The starting design is an 84-residue minibinder that rests its first two helices against a STAS domain-containing protein from Streptomyces.

Target sequence: MPSETDLSSSPSVHAGVHTITRAPDGDAVVAPWGEVDYDSAPLLYRAVNGLTAGDGGVVLDMADVTFMDIAGLHFLRYLRSYGEEHRRAVTTVNWGRQPQRVLTLAGSLLDEPPLGAGR

Starting binder: GEKSPDEVRAALILEFFESGASADRIALQVAEFSPGPSSGRVKRVLRRSRNKSPKEILREVAEKVSSESRSLARVLEEIADRVQ

In silico complex, binder last:
Amino acid sequence: MPSETDLSSSPSVHAGVHTITRAPDGDAVVAPWGEVDYDSAPLLYRAVNGLTAGDGGVVLDMADVTFMDIAGLHFLRYLRSYGEEHRRAVTTVNWGRQPQRVLTLAGSLLDEPPLGAGR
Amino acid sequence: GEKSPDEVRAALILEFFESGASADRIALQVAEFSPGPSSGRVKRVLRRSRNKSPKEILREVAEKVSSESRSLARVLEEIADRVQ
């Protein structure tokens, strides 16, 4: 009975992402919730790639993210690259404690730092 | 700080455990940190872990990375001692 999940999968948790397009020239908001990991990160990539082209920036709202691992760091780097490619300012807001600890610990680990927590 | 990359990786693994990550999730994260041959060895442990305890998984993963990362191996053994 081989299973497509013979490698153990992450714990089963609910995760998702909301996107909110503000006024025509306002920011797009990407608001993940739950755990950002290898199982859920594809949802975040799809949300960003599905954003309508526009003049406003992109706000990553972390308020409801309770956990992130290395997949979250990779997504943050991707989002930085997305903003550069599309010439959209990217800001991150409302960081919880665990994602902040991960960012702090990750420091100089990657060649290019991920997007930092909001000041 | 000015932690070495190996020390940073070990700190992240501990942080994931403290945040509730399972042995399986921790092993996957270790595989992401490991250079090619070690990554494959860690993934093999996971593929063959269906009837292994979290403690056994973590100790086997620690053994597979020990020649390349003392910090990861030590953190994995520490975590293994704490799981039930």

All structures and outcomes here are computational predictions, and no effect on binding has been measured experimentally.

The binder's first helix lays Val8, Arg9 and Leu12 along a hydrophobic stretch of target helix formed by Val102, Leu105, Ala106 and Leu109. Binder Glu15 pairs with target Arg101, while binder Phe16, Ser19 and Ala21 gather around target Phe67. From the second helix, Arg25 reaches the target's acidic loop at Glu35 and Asp37, and binder Gln29 and Phe33 meet target Ile70. Each variant makes its swaps in the parent, the best binder so far.

What happens when Glu32, which only grazes target Tyr38 and Ile70, becomes Arg? The variant ranks lower and is dropped. Arginine packs against target Tyr38, but binder Val8 leaves target Ala106 and binder Ser19 loses its hydrogen bond to target Gln98. These distant losses may reflect a shift in how the binder sits.

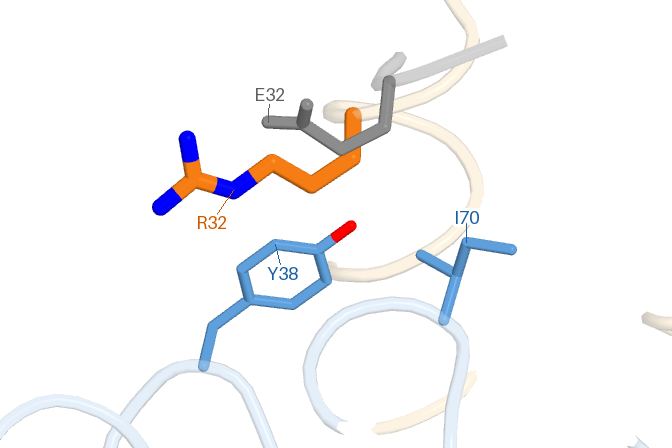
Glu32 to Arg, with the old side chain gray, the new one orange, and target Tyr38 and Ile70 blue. Dashes in these pictures mark polar contacts in a single prediction; the text counts only contacts that most of the models share.

How do Ser19 to Pro, Asp24 to Asn, Gln29 to Ala and Arg50 to His fare together? Ser19 hydrogen-bonds to target Gln98, and Gln29 to target Asp69 and the Ile70 backbone; the other two have no steady contact. Predicted affinity decreases sharply, and the binder cannot be placed reliably. Proline in a helix and the removal of hydrogen-bonding groups are both plausible causes.

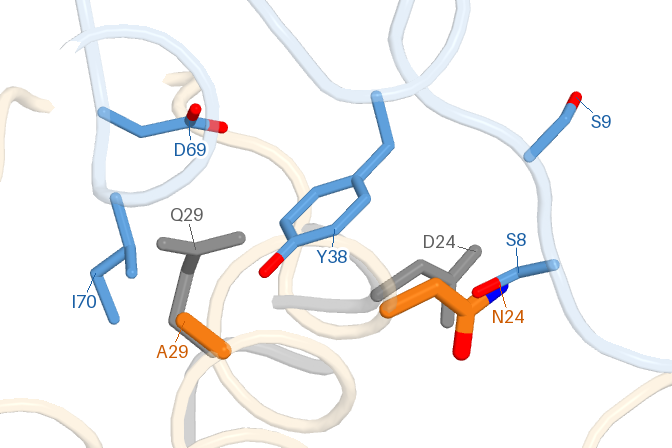
Gln29 to Ala and Asp24 to Asn, laid onto the parent's pose, with target Tyr38, Asp69 and Ile70.

What about Val8 to Ile with Arg9 to Trp? Both old residues touch target Leu109, and Val8 also meets target Ala106. The ranking hardly moves, so the parent stays. Isoleucine keeps valine's partners, tryptophan reaches target Ile70, and the second helix picks up target Tyr38 and Ala71. Extra contacts need not mean a better design.

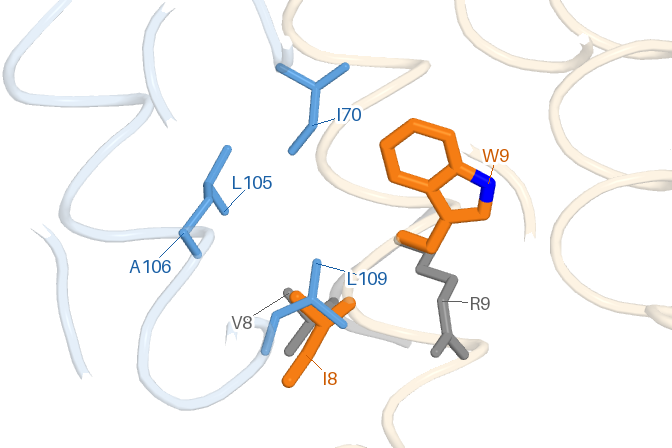
Val8 to Ile and Arg9 to Trp, with target Ile70, Ala106 and Leu109.

Suppose Arg9 becomes Leu and Arg25 becomes Lys? Arg9 lies against target Leu109, while Arg25 forms salt bridges with target Glu35 and Asp37 and leans on target Phe67. The modelled interface improves, and both swaps carry forward. Lysine keeps both bridges, leucine just brushes target Ile70, and binder Leu12, Leu28 and Phe33 gain target Ile70, Tyr38 and His74, respectively. The benefit may lie in this resettling, though neither swap can be credited alone.

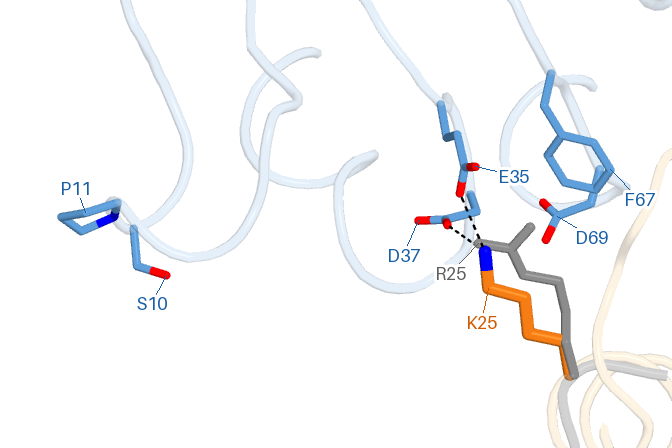
Arg25 to Lys, with target Glu35, Asp37 and Phe67.

What follows from Leu12 to Met with Phe33 to Arg? Leu12 sits among target Ile70, Val102 and Leu105, and Phe33 against target Ile70 and His74. This variant ranks far lower. Methionine trades target Val102 for Leu73 and Ala106, and arginine keeps only target Ile70. Placing a charge against that nonpolar side chain could be costly, as could the altered fit at position 12.

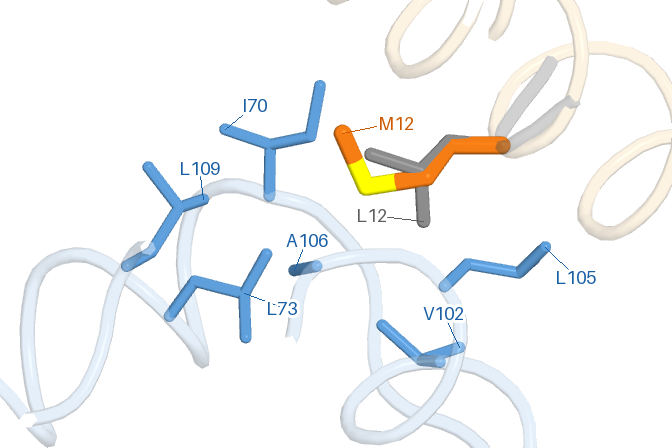
Leu12 to Met, with target Ile70, Leu73, Val102 and Leu105.

How does the design respond to Phe16 to Ile and Glu32 to Asp? The ring contacts target Phe67, Asp69, Ile70 and Val102; the glutamate rests on target Tyr38. The modelled interface deteriorates badly. Although aspartate hydrogen-bonds to target Tyr38 and His74, isoleucine misses target Phe67 and Val102, and binder Lys25 loses target Glu35. A smaller, branched side chain probably cannot span the target's loop and helix as the ring does, though the swaps are not separated.

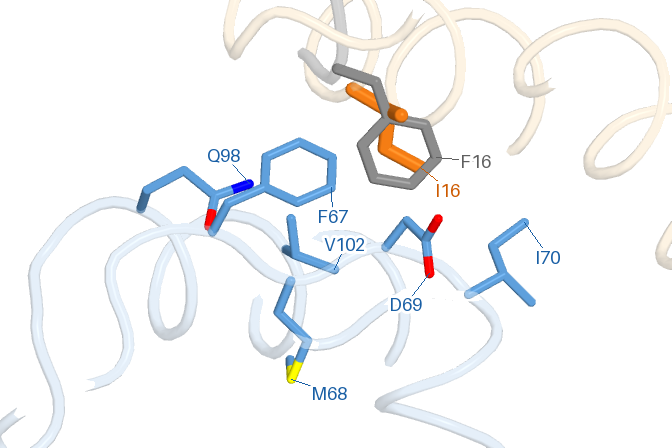
Phe16 to Ile, with target Phe67, Asp69, Ile70 and Val102.

What does Val8 to Met do by itself? Valine, early in the first helix, touches target Leu109. There is a large decrease in predicted affinity. Methionine settles against target Ser108 instead, which suggests that a compact, branched side chain holds the hydrophobic contact better than a long, flexible one.

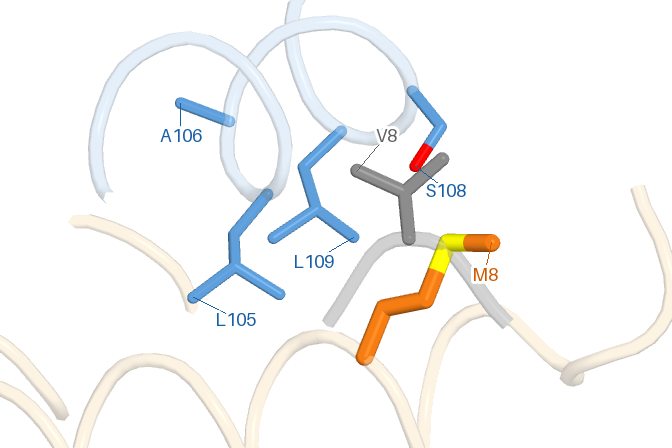
Val8 to Met, with target Ser108 and Leu109.

Where do Lys25 to Tyr and Phe33 to Val lead? Lys25 pairs with target Glu35 and Asp37, and Phe33 covers target Ile70 and His74. The result ranks much lower than the parent. Tyrosine finds target Phe67 and hydrogen-bonds to target Asp69, but both salt bridges are gone, and valine retains only target Ile70. Leaving the acidic loop without a positive partner is a likely part of the cost.

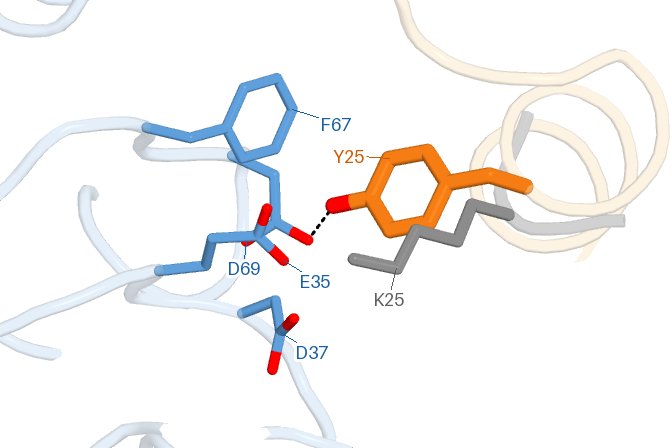
Lys25 to Tyr, with target Glu35, Asp37, Phe67 and Asp69.

What if Gln29, which hydrogen-bonds to target Asp69 and the Ile70 backbone, is shortened to Asn? Predicted affinity increases, and this variant becomes the parent. Asparagine preserves both bonds and also packs against target Ile70, while binder Phe33 gains target Leu109. The same amide on a shorter side chain may draw the surfaces closer, with less flexibility to give up.

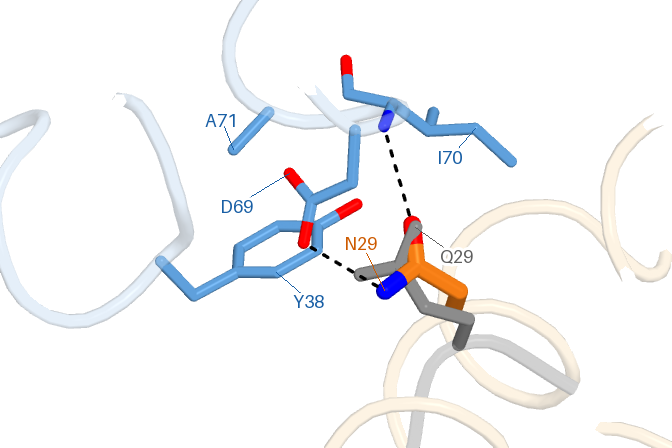
Gln29 to Asn, with target Asp69 and Ile70.

What comes of combining Leu12 to Phe, Ala21 to Val, Lys25 to Arg and Glu32 to Arg? Leu12 now touches target Val102, Leu105 and Ala106; the others meet target Phe67, the acidic loop and Tyr38, respectively. The combination ranks far lower. Phenylalanine adds target Ile70 and Leu73, and Arg32 pairs with target Asp39, yet binder Val8 and Ser19 lose their packing. Added bulk may lever the first helix away, but no single swap can be blamed.

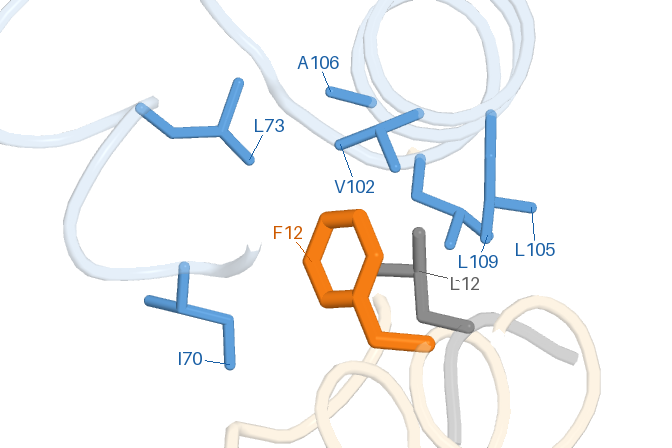
Leu12 to Phe, with target Ile70, Leu73, Val102 and Leu105.

How about Ser39 to His, at a third-helix position with no steady target contact? Predicted affinity is essentially unchanged, and the parent is kept. Histidine finds no partner either, presumably because this position lies outside the interface.

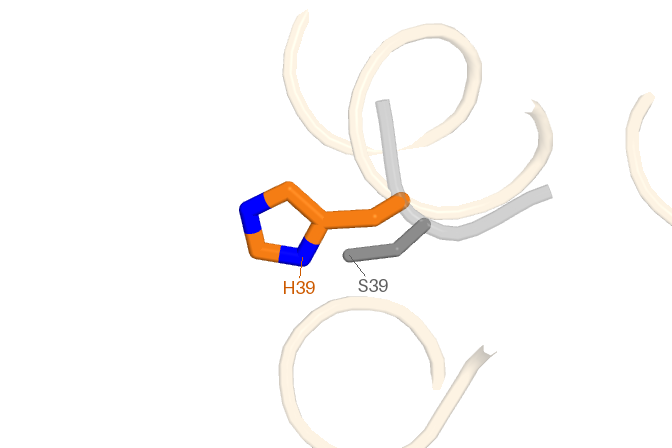
Ser39 to His, with no target residue near enough to draw.

What is the effect of Glu15 to Ser? The glutamate lies against target Arg101 and Leu105 and forms a salt bridge with the arginine. The modelled interface deteriorates markedly. Serine scarcely reaches either residue, and other contacts hold steady, so the loss probably comes from giving up glutamate's charge and length.

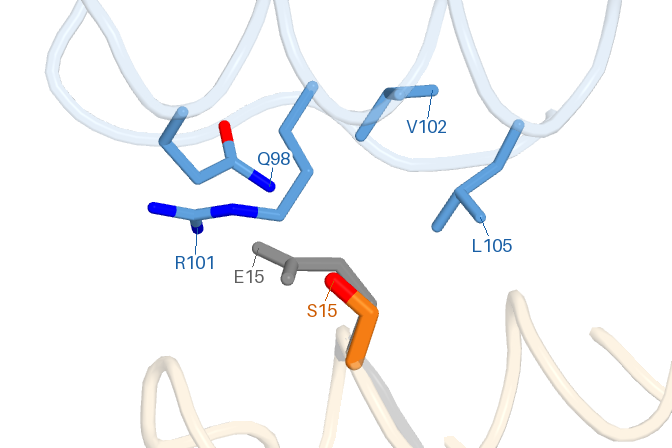
Glu15 to Ser, with target Arg101 and Leu105.

And Leu12 to Ala, where leucine contacts target Val102, Leu105 and Ala106? Predicted affinity decreases. Alanine only skims target Ala106, and a new contact between binder Leu9 and target Leu109 does not compensate. A methyl group seems too small to cover this hydrophobic patch.

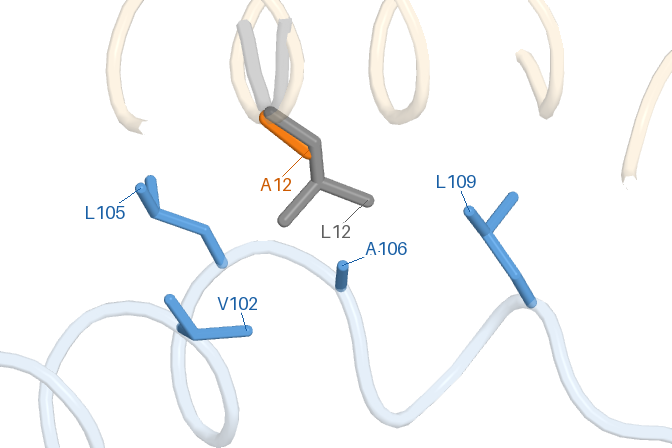
Leu12 to Ala, with target Val102, Leu105 and Ala106.

How do Val8 to Ile, Asp24 to Leu, Leu28 to Ile and Leu46 to Arg act together? Val8 touches target Leu109 and Leu28 touches target Tyr38; the other two lack steady partners. The variant ranks higher and takes over as parent. Both isoleucines keep those contacts, Leu24 stays free, and Arg46 forms a salt bridge from the third helix to target Asp39. Binder Glu32 gains target Ile70 and Ala71, while nearing the like charge of target Asp69. The new bridge is a plausible contributor, although its effect is not isolated.

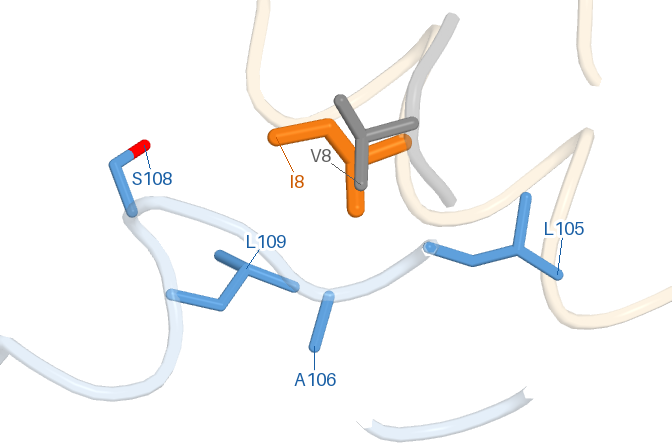
Val8 to Ile, with target Leu105, Ala106 and Leu109.

What happens with Glu32 to Ser? Glutamate now contacts target Tyr38, Ile70, Ala71 and His74, close to target Asp69. The ranking stays about level, and the swap is not kept. Serine makes a backbone hydrogen bond with target His74. That bond and relief from charge repulsion may offset the lost packing.

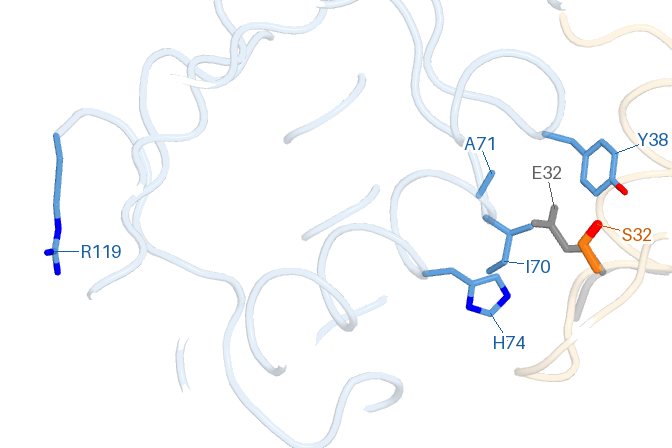
Glu32 to Ser, with target Tyr38, Ile70, Ala71 and His74.

What do Ile8 to Met and Glu15 to Lys produce? Ile8 rests on target Leu109, and Glu15 pairs with target Arg101. Predicted affinity decreases steeply, and no dependable binding arrangement emerges. Lysine would put a positive charge beside the arginine, probably turning attraction into repulsion, and methionine at position 8 has already fared poorly alone.

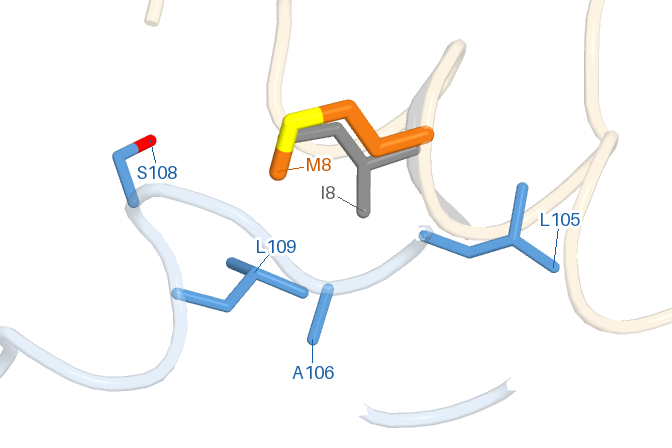
Ile8 to Met, laid onto the parent's pose, with target Ser108 and Leu109.

What about Glu2 to Arg with Arg46 to Ser? Glu2, in a loop, lightly brushes target Ser108, and Arg46 pairs with target Asp39. This variant ranks lower, leaving the parent in place. Neither new residue holds a target contact, and binder Val42 slips off target Tyr38. That fits a useful role for the Arg46 bridge, though the swap at position 2 may contribute.

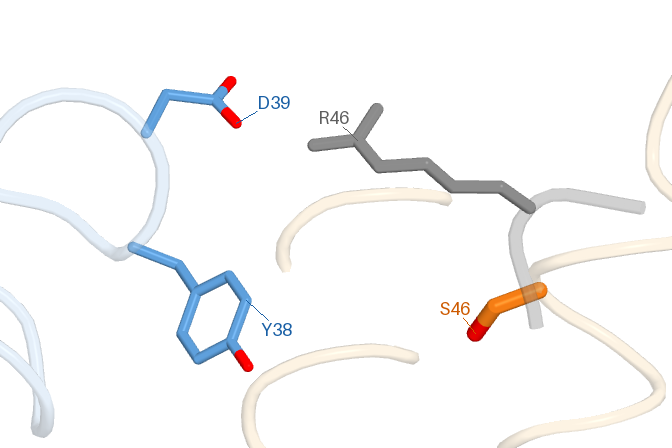
Arg46 to Ser, with target Tyr38 and Asp39.

The best design overall carries Val8 to Ile, Arg9 to Leu, Asp24 to Leu, Arg25 to Lys, Leu28 to Ile, Gln29 to Asn and Leu46 to Arg. It ranks far higher than the start, and its interface is predicted with confidence.

Final binder: GEKSPDEILAALILEFFESGASALKIAINVAEFSPGPSSGRVKRVRRRSRNKSPKEILREVAEKVSSESRSLARVLEEIADRVQ

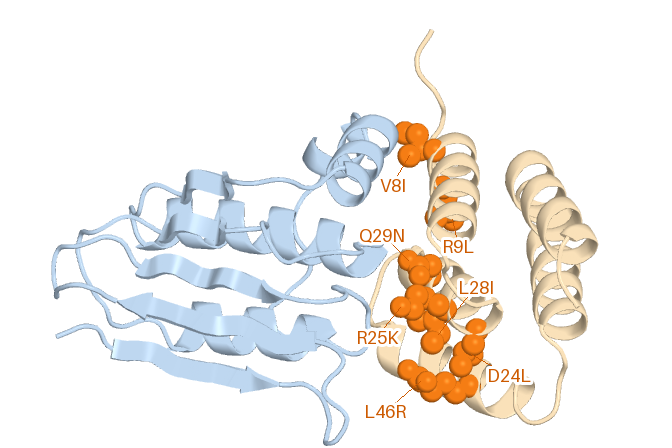
The final complex, with the target pale blue, the binder pale orange and side chains that differ from the start as orange spheres.

Against this target, the predictions favor well-fitted hydrophobic side chains bordered by complementary charges. On the binder's first helix, that means Val or Ile at position 8 for target Leu109, Leu12 for target Val102 and Leu105, and Phe16 spanning target Phe67, Ile70 and Val102. On the second, the short amide of Asn29 suits target Asp69 and the Ile70 backbone, while nonpolar Ile28 and Phe33 on the binder meet target Tyr38 and Leu109. The favored charges are binder Glu15 opposite target Arg101, binder Lys25 opposite target Glu35 and Asp37, and probably binder Arg46 opposite target Asp39.

Single swaps support the choices at positions 8, 12, 15 and 29; the rest are inferred from contacts and combined swaps. The predictions argue against Met at 8, Ala at 12, removing the acid at 15, and Arg at 32, where Ser is tolerated. They also suggest caution with added bulk at 12, since new contacts may be worth little if established ones are displaced.